The target is photosystem reaction center subunit H from an unclassified Bradyrhizobium.

Target sequence: MVAVKSRAFCILREFEQAQAELIGKAVALSDGKAGTVERLHLDEFHGLRIELGGHEGRWPVSTIKFAQT

Starting nanobody, numbered sequentially along the chain: DVQLVESGGGSVQAGGSLRLSCAASGKNVRFYIAGWFRQAPGKEREGVAAGNWRTGTTYYADSVKGRFTVSLDNAENTVYLQMNSLKPEDTALYYCAAVIEFYDPSGDYYSQYYWGQGTQVTVSS

This is the structural model for those sequences.
């Protein structure tokens, strides 16, 4: 109940952080895919996902294994 | 390509009202999650009011509930914050923040986060 009351604020903060930290970065996913994070997507059921250059699809941020600084 | 333009801030006496606006520029864009944060000098930024505009569900900080109303005008692509019964402790820089959806004719879409420059609200006793 309390978590539902604050959900929109949490989504905004998480998206802000991911955008600042990930857009333009080279990453590798847990399945071995690698590429530059080009876009973010907010999935209505599964939350924040990324799109990688050179790959079709959207992957959860939690699958990022390694990110270049 | 998208900008959030905030307006409506200013100075008002305690008990007064102000209406903040946050207009999104751009074509084929919609607010998905959008709302308002505020930050007073020496304090952490806090959430004030926000909505999930796909579902119409709104959320408010306990300190503003019953006094503030967040709303969306889809035709104007603008999110509003109606602030009534203002108190000196509402004094802060108010920021509009949003996840904006971009649609194309094929039905694909993506999201980006945008943050306004802020508009000052000052409430004197």

All structures and outcomes here are computed, so each verdict reflects a predicted interface score and not a measured affinity.

Trial 1 makes Tyr110→Asp and Tyr113→Asn in CDR3, and computed binding goes down relative to the starting design, which remains the reference. In that design, Tyr110 rests against target Arg39, while Tyr113 covers Leu12, Phe15 and Glu16 on the target's helix. The variant has no reliable placement, perhaps because short polar side chains cannot replace the surface of the rings.

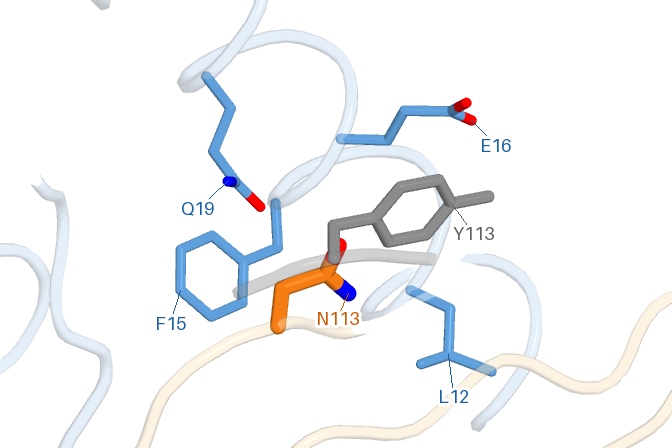
Tyr113→Asn is shown with the old side chain in gray, the new one in orange, and target Leu12, Phe15, Glu16 and Gln19 in blue. Only one of the repeated predictions is pictured each time, with dashes for its possible hydrogen bonds; only those that persist from model to model count as bonds in the text.

Trial 2 pairs Asp108→Arg with Tyr113→Phe and comes out ahead in the prediction, becoming the reference. Phe113 keeps the helix packing and the hydrogen bond from its backbone to target Gln19, so the hydroxyl seems dispensable. Arg108 gives up a salt bridge to target Arg58. Elsewhere, target Glu16 trades a salt bridge with binder Arg45 for packing and a hydrogen bond with binder Trp115. Neither change can be credited alone.

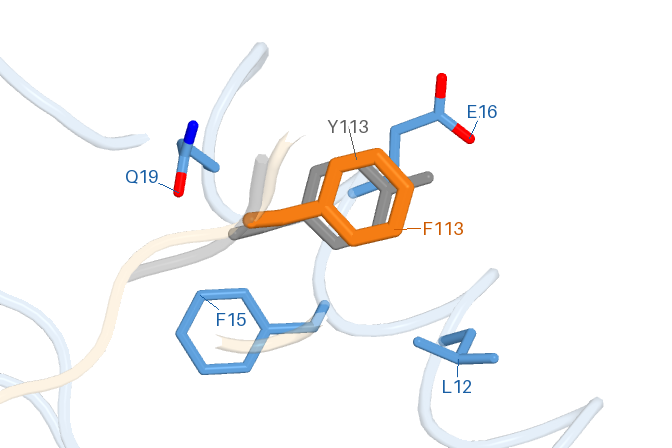
Tyr113→Phe is shown beside target Leu12, Phe15, Glu16 and Gln19.

Trial 3, Tyr109→Leu with Ser111→Ile in CDR3, is predicted to destabilize the complex greatly. Ser111 lies against target Phe15 and hydrogen bonds to the backbone of Leu40 and Leu42 on a target strand. Ile111 instead contacts His41 and pairs its backbone with Leu42, while position 109 loses its backbone hydrogen bond to His41. The bulky, branched isoleucine may push the loop out of register with the strand.

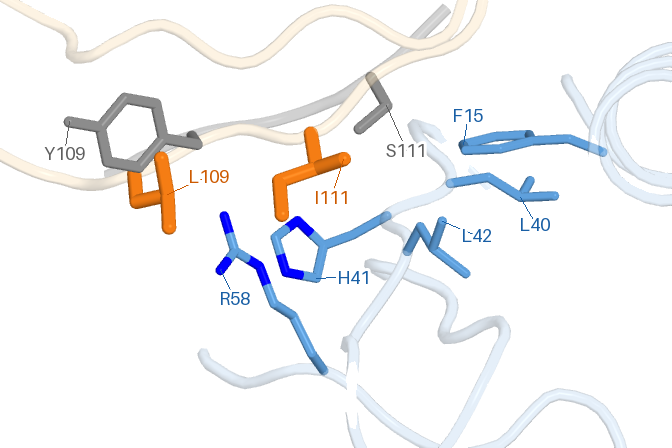
Ser111→Ile and Tyr109→Leu appear with target Phe15, Leu40, His41, Leu42 and Arg58.

Trial 4 combines Ala98→Tyr with Phe113→Tyr and is far inferior to the reference by the score. Ala98, at the base of CDR3, only grazes target Leu12, and the variant cannot be placed with confidence. Since tyrosine at 113 fits the starting complex, suspicion falls on position 98, which may lack room for a ring.

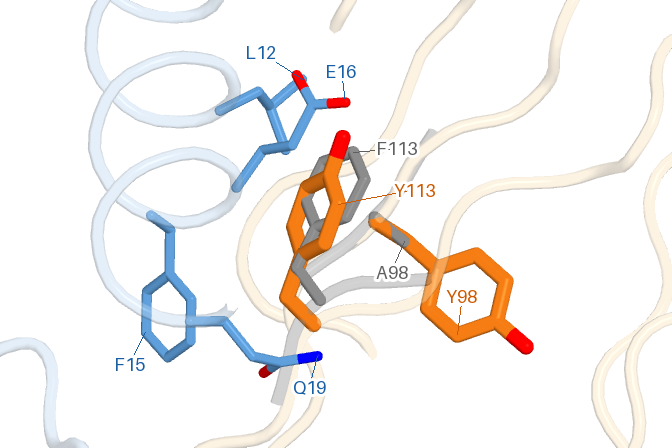
Phe113→Tyr and Ala98→Tyr are drawn with target Leu12, Phe15, Glu16 and Gln19.

Trial 5 introduces Ala98→Leu and Phe113→Lys, and computed binding goes down sharply. No dependable binding mode emerges. Lysine could in principle pair with target Glu16, but it is a poor substitute for a ring against Leu12 and Phe15. Enlarging position 98 may again contribute.

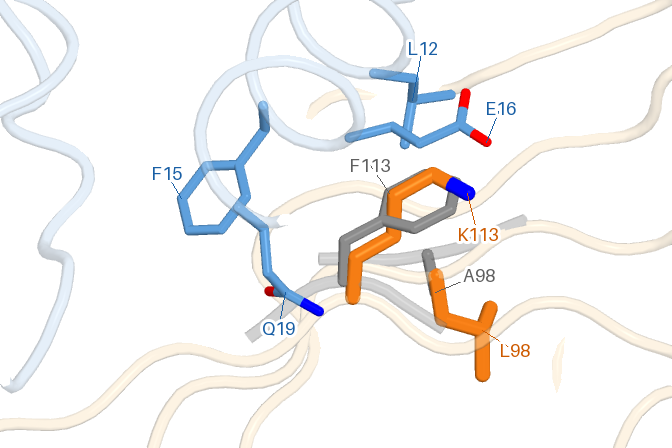
Phe113→Lys and Ala98→Leu are overlaid on the reference pose near target Leu12, Phe15, Glu16 and Gln19.

In trial 6, the CDR3 changes Val99→Glu and Tyr110→Trp are predicted to be severely damaging. In the reference, Val99 touches target Phe15 and Tyr110 lies along target Arg39; the variant's contacts are too uncertain to read. Burying a carboxylate beside Phe15 is a plausible cost, although the larger ring at 110 may also interfere.

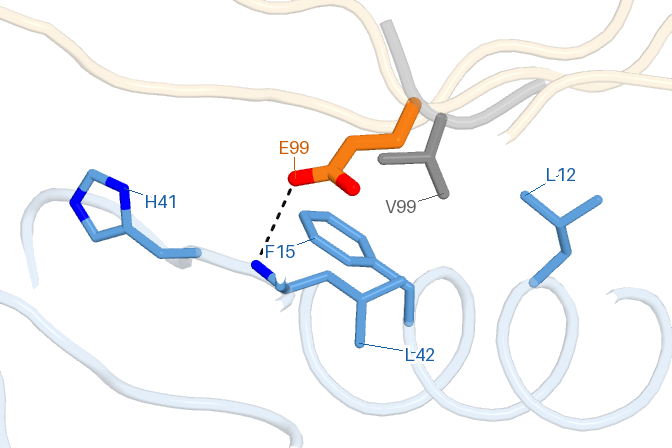
Val99→Glu is shown among target Leu12, Phe15, His41 and Leu42.

Trial 7 makes Asp104→Asn and Phe113→Leu and comes out behind in the prediction. Leu113 still meets target Phe15, Glu16 and Gln19 but no longer reaches Leu12, and binder Trp115 loses its hydrogen bond to Glu16. Position 104, in CDR3, loses a marginal contact with target Arg39. Salt bridges return elsewhere without rescuing the design, which suggests that full coverage of the helix matters more.

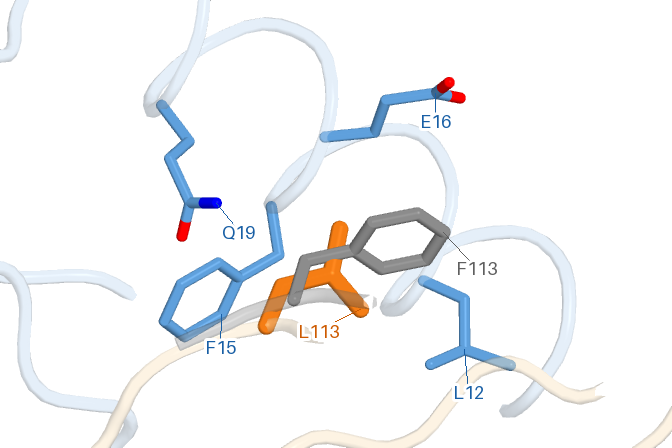
Phe113→Leu appears beside target Leu12, Phe15, Glu16 and Gln19.

With Val99→Met and Phe113→Asn, trial 8 is far inferior by the score. Both original residues press against target Phe15, and without them the model finds no convincing arrangement. Asparagine probably leaves this hydrophobic patch poorly covered, though the effect of the longer methionine cannot be separated out.

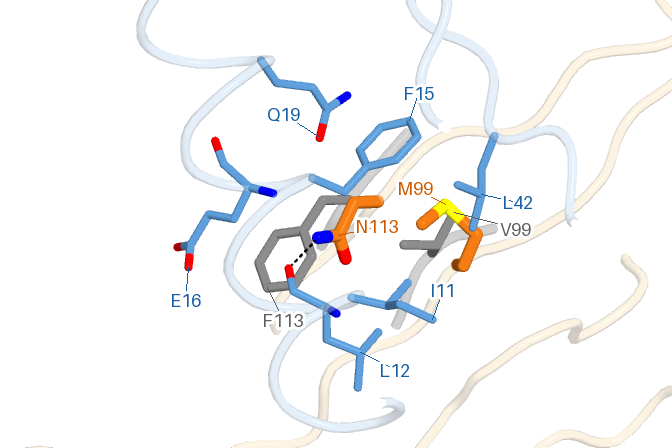
Phe113→Asn and Val99→Met are drawn with target Ile11, Leu12, Phe15, Glu16, Gln19 and Leu42.

Trial 9, Val99→Ile with Ser111→Asp, is predicted to stabilize the complex, and both changes enter the reference. Isoleucine keeps valine's branched shape and its contact with target Phe15, and the extra carbon extends the packing to Leu12. Asp111 preserves serine's contacts with target Phe15, Leu40 and Leu42. Binder Ile33 and Tyr59 also gain packing against target Ile11 and Lys5, respectively. Better hydrophobic filling is a reasonable explanation, but the gain belongs to the pair.

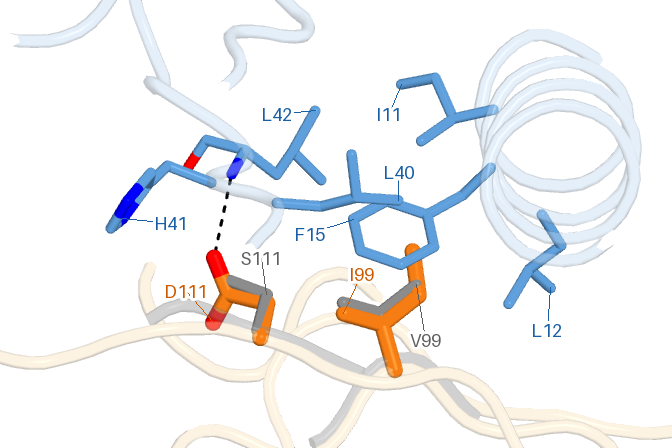
Ser111→Asp and Val99→Ile are shown with target Ile11, Leu12, Phe15, Leu40, His41 and Leu42.

Trial 10 brings Tyr59→Ile in CDR2 and Asp104→Glu, and computed binding goes down steeply. Tyr59 lies against target Lys5 and Ala8, whereas Ile59 meets Ala8 and Leu12. Asp104 forms a salt bridge with target Arg39 in the current reference, and glutamate fails to keep it despite having the same charge. The whole binder sits differently, so these local differences could be either causes or consequences of the move.

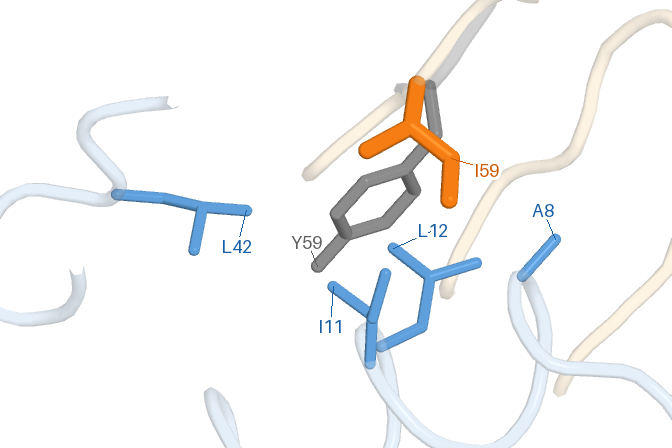
Tyr59→Ile is shown near target Ala8, Ile11, Leu12 and Leu42, with the old binder superimposed on the new pose.

Trial 11 tests Tyr59→His and Phe113→Trp, which together come out far behind in the prediction. The reference rings contact opposite ends of the target's helical stretch, and the variant has no trustworthy position on it. Aromatic character alone appears insufficient: tryptophan may be too large, or histidine too small and polar.

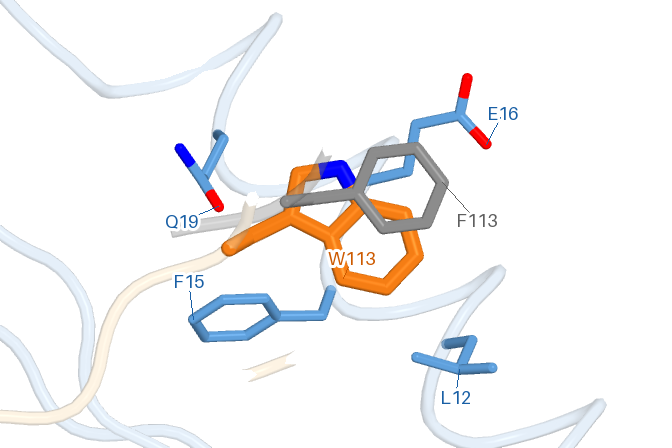
Phe113→Trp is drawn beside target Leu12, Phe15, Glu16 and Gln19.

Trial 12 combines Tyr59→Arg, Ile99→Asp and Tyr110→Ile and is predicted to be highly damaging. The new geometry is unresolved, but the old contacts suggest reasons. Aspartate would put a charge against target Leu12 and Phe15, arginine would approach the positive Lys5, and Arg39 would lose its neighboring ring.

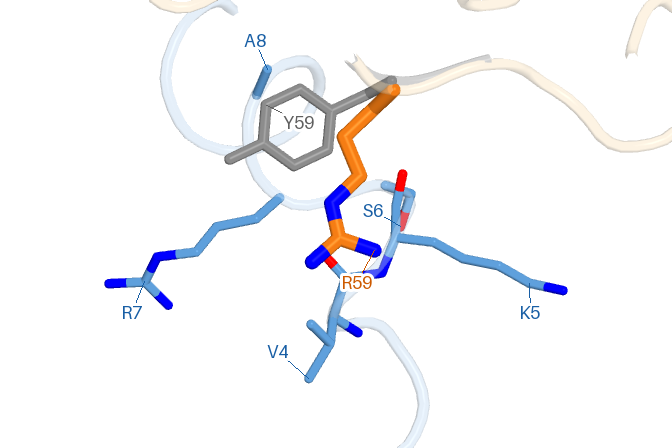
Tyr59→Arg is overlaid on the reference pose beside target Val4, Lys5, Ser6, Arg7 and Ala8.

Trial 13 makes Ile99→Val, Asp104→Tyr and Tyr110→Ile, and the result is inferior by the score. Val99 retains target Phe15 but lets go of Leu12, and Tyr104 offers no lasting contact in place of the salt bridge to target Arg39. Ile110 still leans on Arg39, so that contact does not strictly require a ring. The losses at 99 and 104 could each contribute.

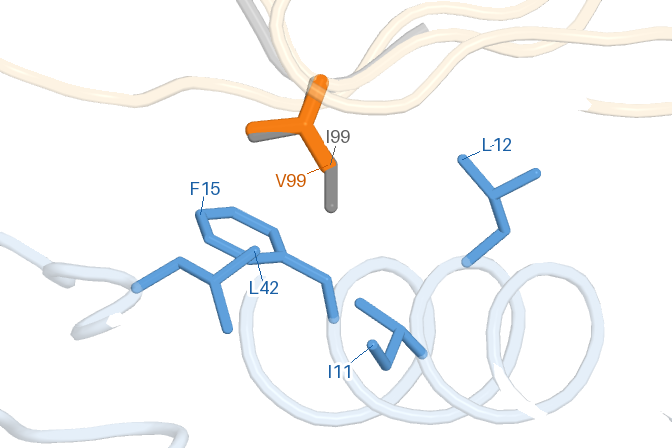
Ile99→Val appears among target Ile11, Leu12, Phe15 and Leu42.

In trial 14, Ile33→Pro in CDR1 and Ala97→Asp at the base of CDR3 are predicted to destabilize the complex severely. Ile33 nestles among target Ala8, Ile11, Leu12 and Leu42, while Ala97 only brushes Leu12. The variant yields no reliable complex. Proline may distort the backbone and remove packing, and aspartate may bring charge into a sheltered site.

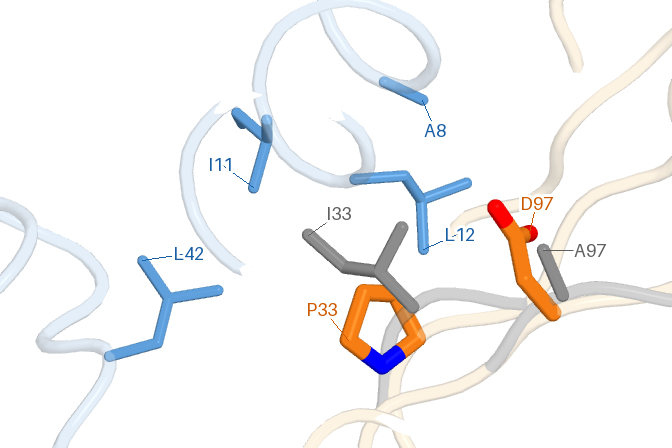
Ile33→Pro and Ala97→Asp are overlaid on the reference pose with target Ala8, Ile11, Leu12 and Leu42.

Trial 15 pairs Ala98→Phe with Asp104→Leu, and computed binding goes down by a wide margin. Where this variant sits is uncertain. Leucine cannot form the salt bridge to target Arg39, and phenylalanine may crowd the base of CDR3 near target Leu12, as suspected for the other large residues at 98.

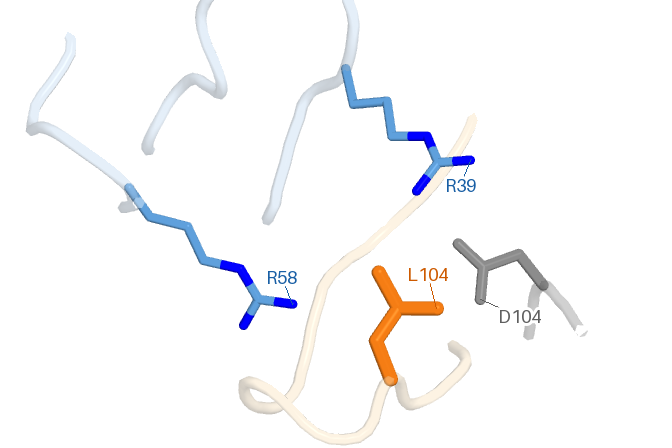
Asp104→Leu is overlaid on the reference pose near target Arg39 and Arg58.

Trial 16 introduces Tyr32→Ile in CDR1 with Tyr109→Ser and Gln112→Arg in CDR3, a combination predicted to be advantageous, and it becomes the reference. Ile32 only skims target Leu42, where tyrosine packs and makes a hydrogen bond. Ser109 keeps the hydrogen bond from its backbone to target Arg58 but loses the one to His41. Arg112, like glutamine, hardly reaches target Phe15 and Gln19. These contacts do not explain the gain.

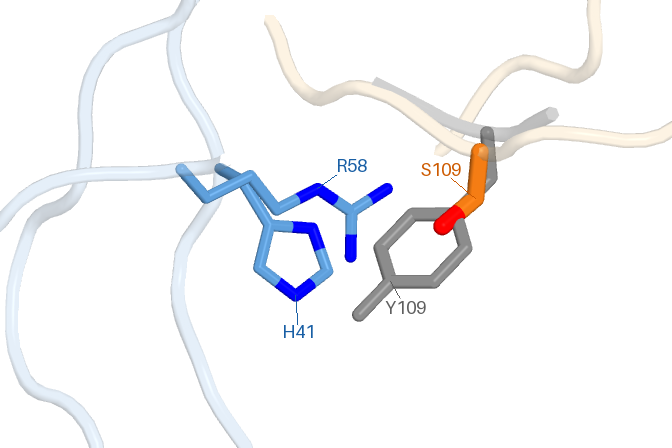
Tyr109→Ser is shown with target His41 and Arg58.

The design from trial 16 is the best overall and is far superior to the start by the score, with a confidently predicted interface. It carries Tyr32→Ile, Val99→Ile, Asp108→Arg, Tyr109→Ser, Ser111→Asp, Gln112→Arg and Tyr113→Phe.

Final sequence: DVQLVESGGGSVQAGGSLRLSCAASGKNVRFIIAGWFRQAPGKEREGVAAGNWRTGTTYYADSVKGRFTVSLDNAENTVYLQMNSLKPEDTALYYCAAIIEFYDPSGRSYDRFYWGQGTQVTVSS

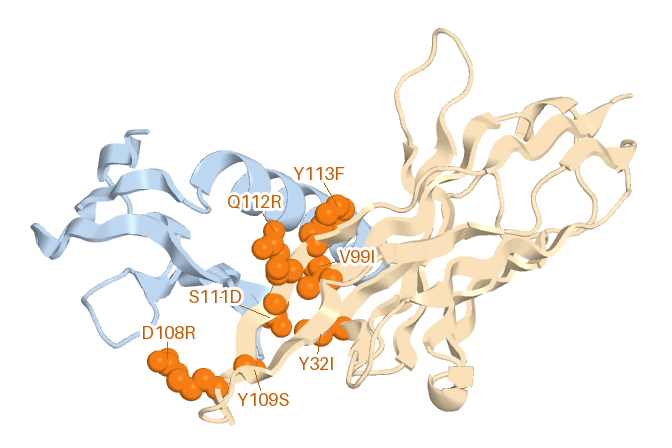
The final complex is shown with the target in pale blue, the binder in pale orange, and side chains that differ from the start as orange spheres.

Against this target, the predictions favor hydrophobic coverage of the helix around Leu12 and Phe15. The preferred binder has phenylalanine at 113 and isoleucine at 99 and 33, supported by Phe37, Ala50 and Tyr59 along the same helix and by Trp115 at target Glu16.

At the target's strands, they favor a compact polar residue at binder position 111, aspartate or serine, that maintains hydrogen bonds to the backbone of Leu40 and Leu42. Binder Asp104 and Tyr110 supply opposite charge and packing for target Arg39. Position 109 reaches target Arg58 through its backbone and can be small, while binder Arg108 pairs with target Glu51 in the final model, despite lying near the positive Arg58.

The predictions disfavor designs with bulk at binder position 98, acidic residues at 97 or 99, proline at 33, isoleucine at 111, or the tested replacements for Tyr59, Asp104, Tyr110 and Phe113. Because every trial combines changes, these preferences for individual positions remain inferences.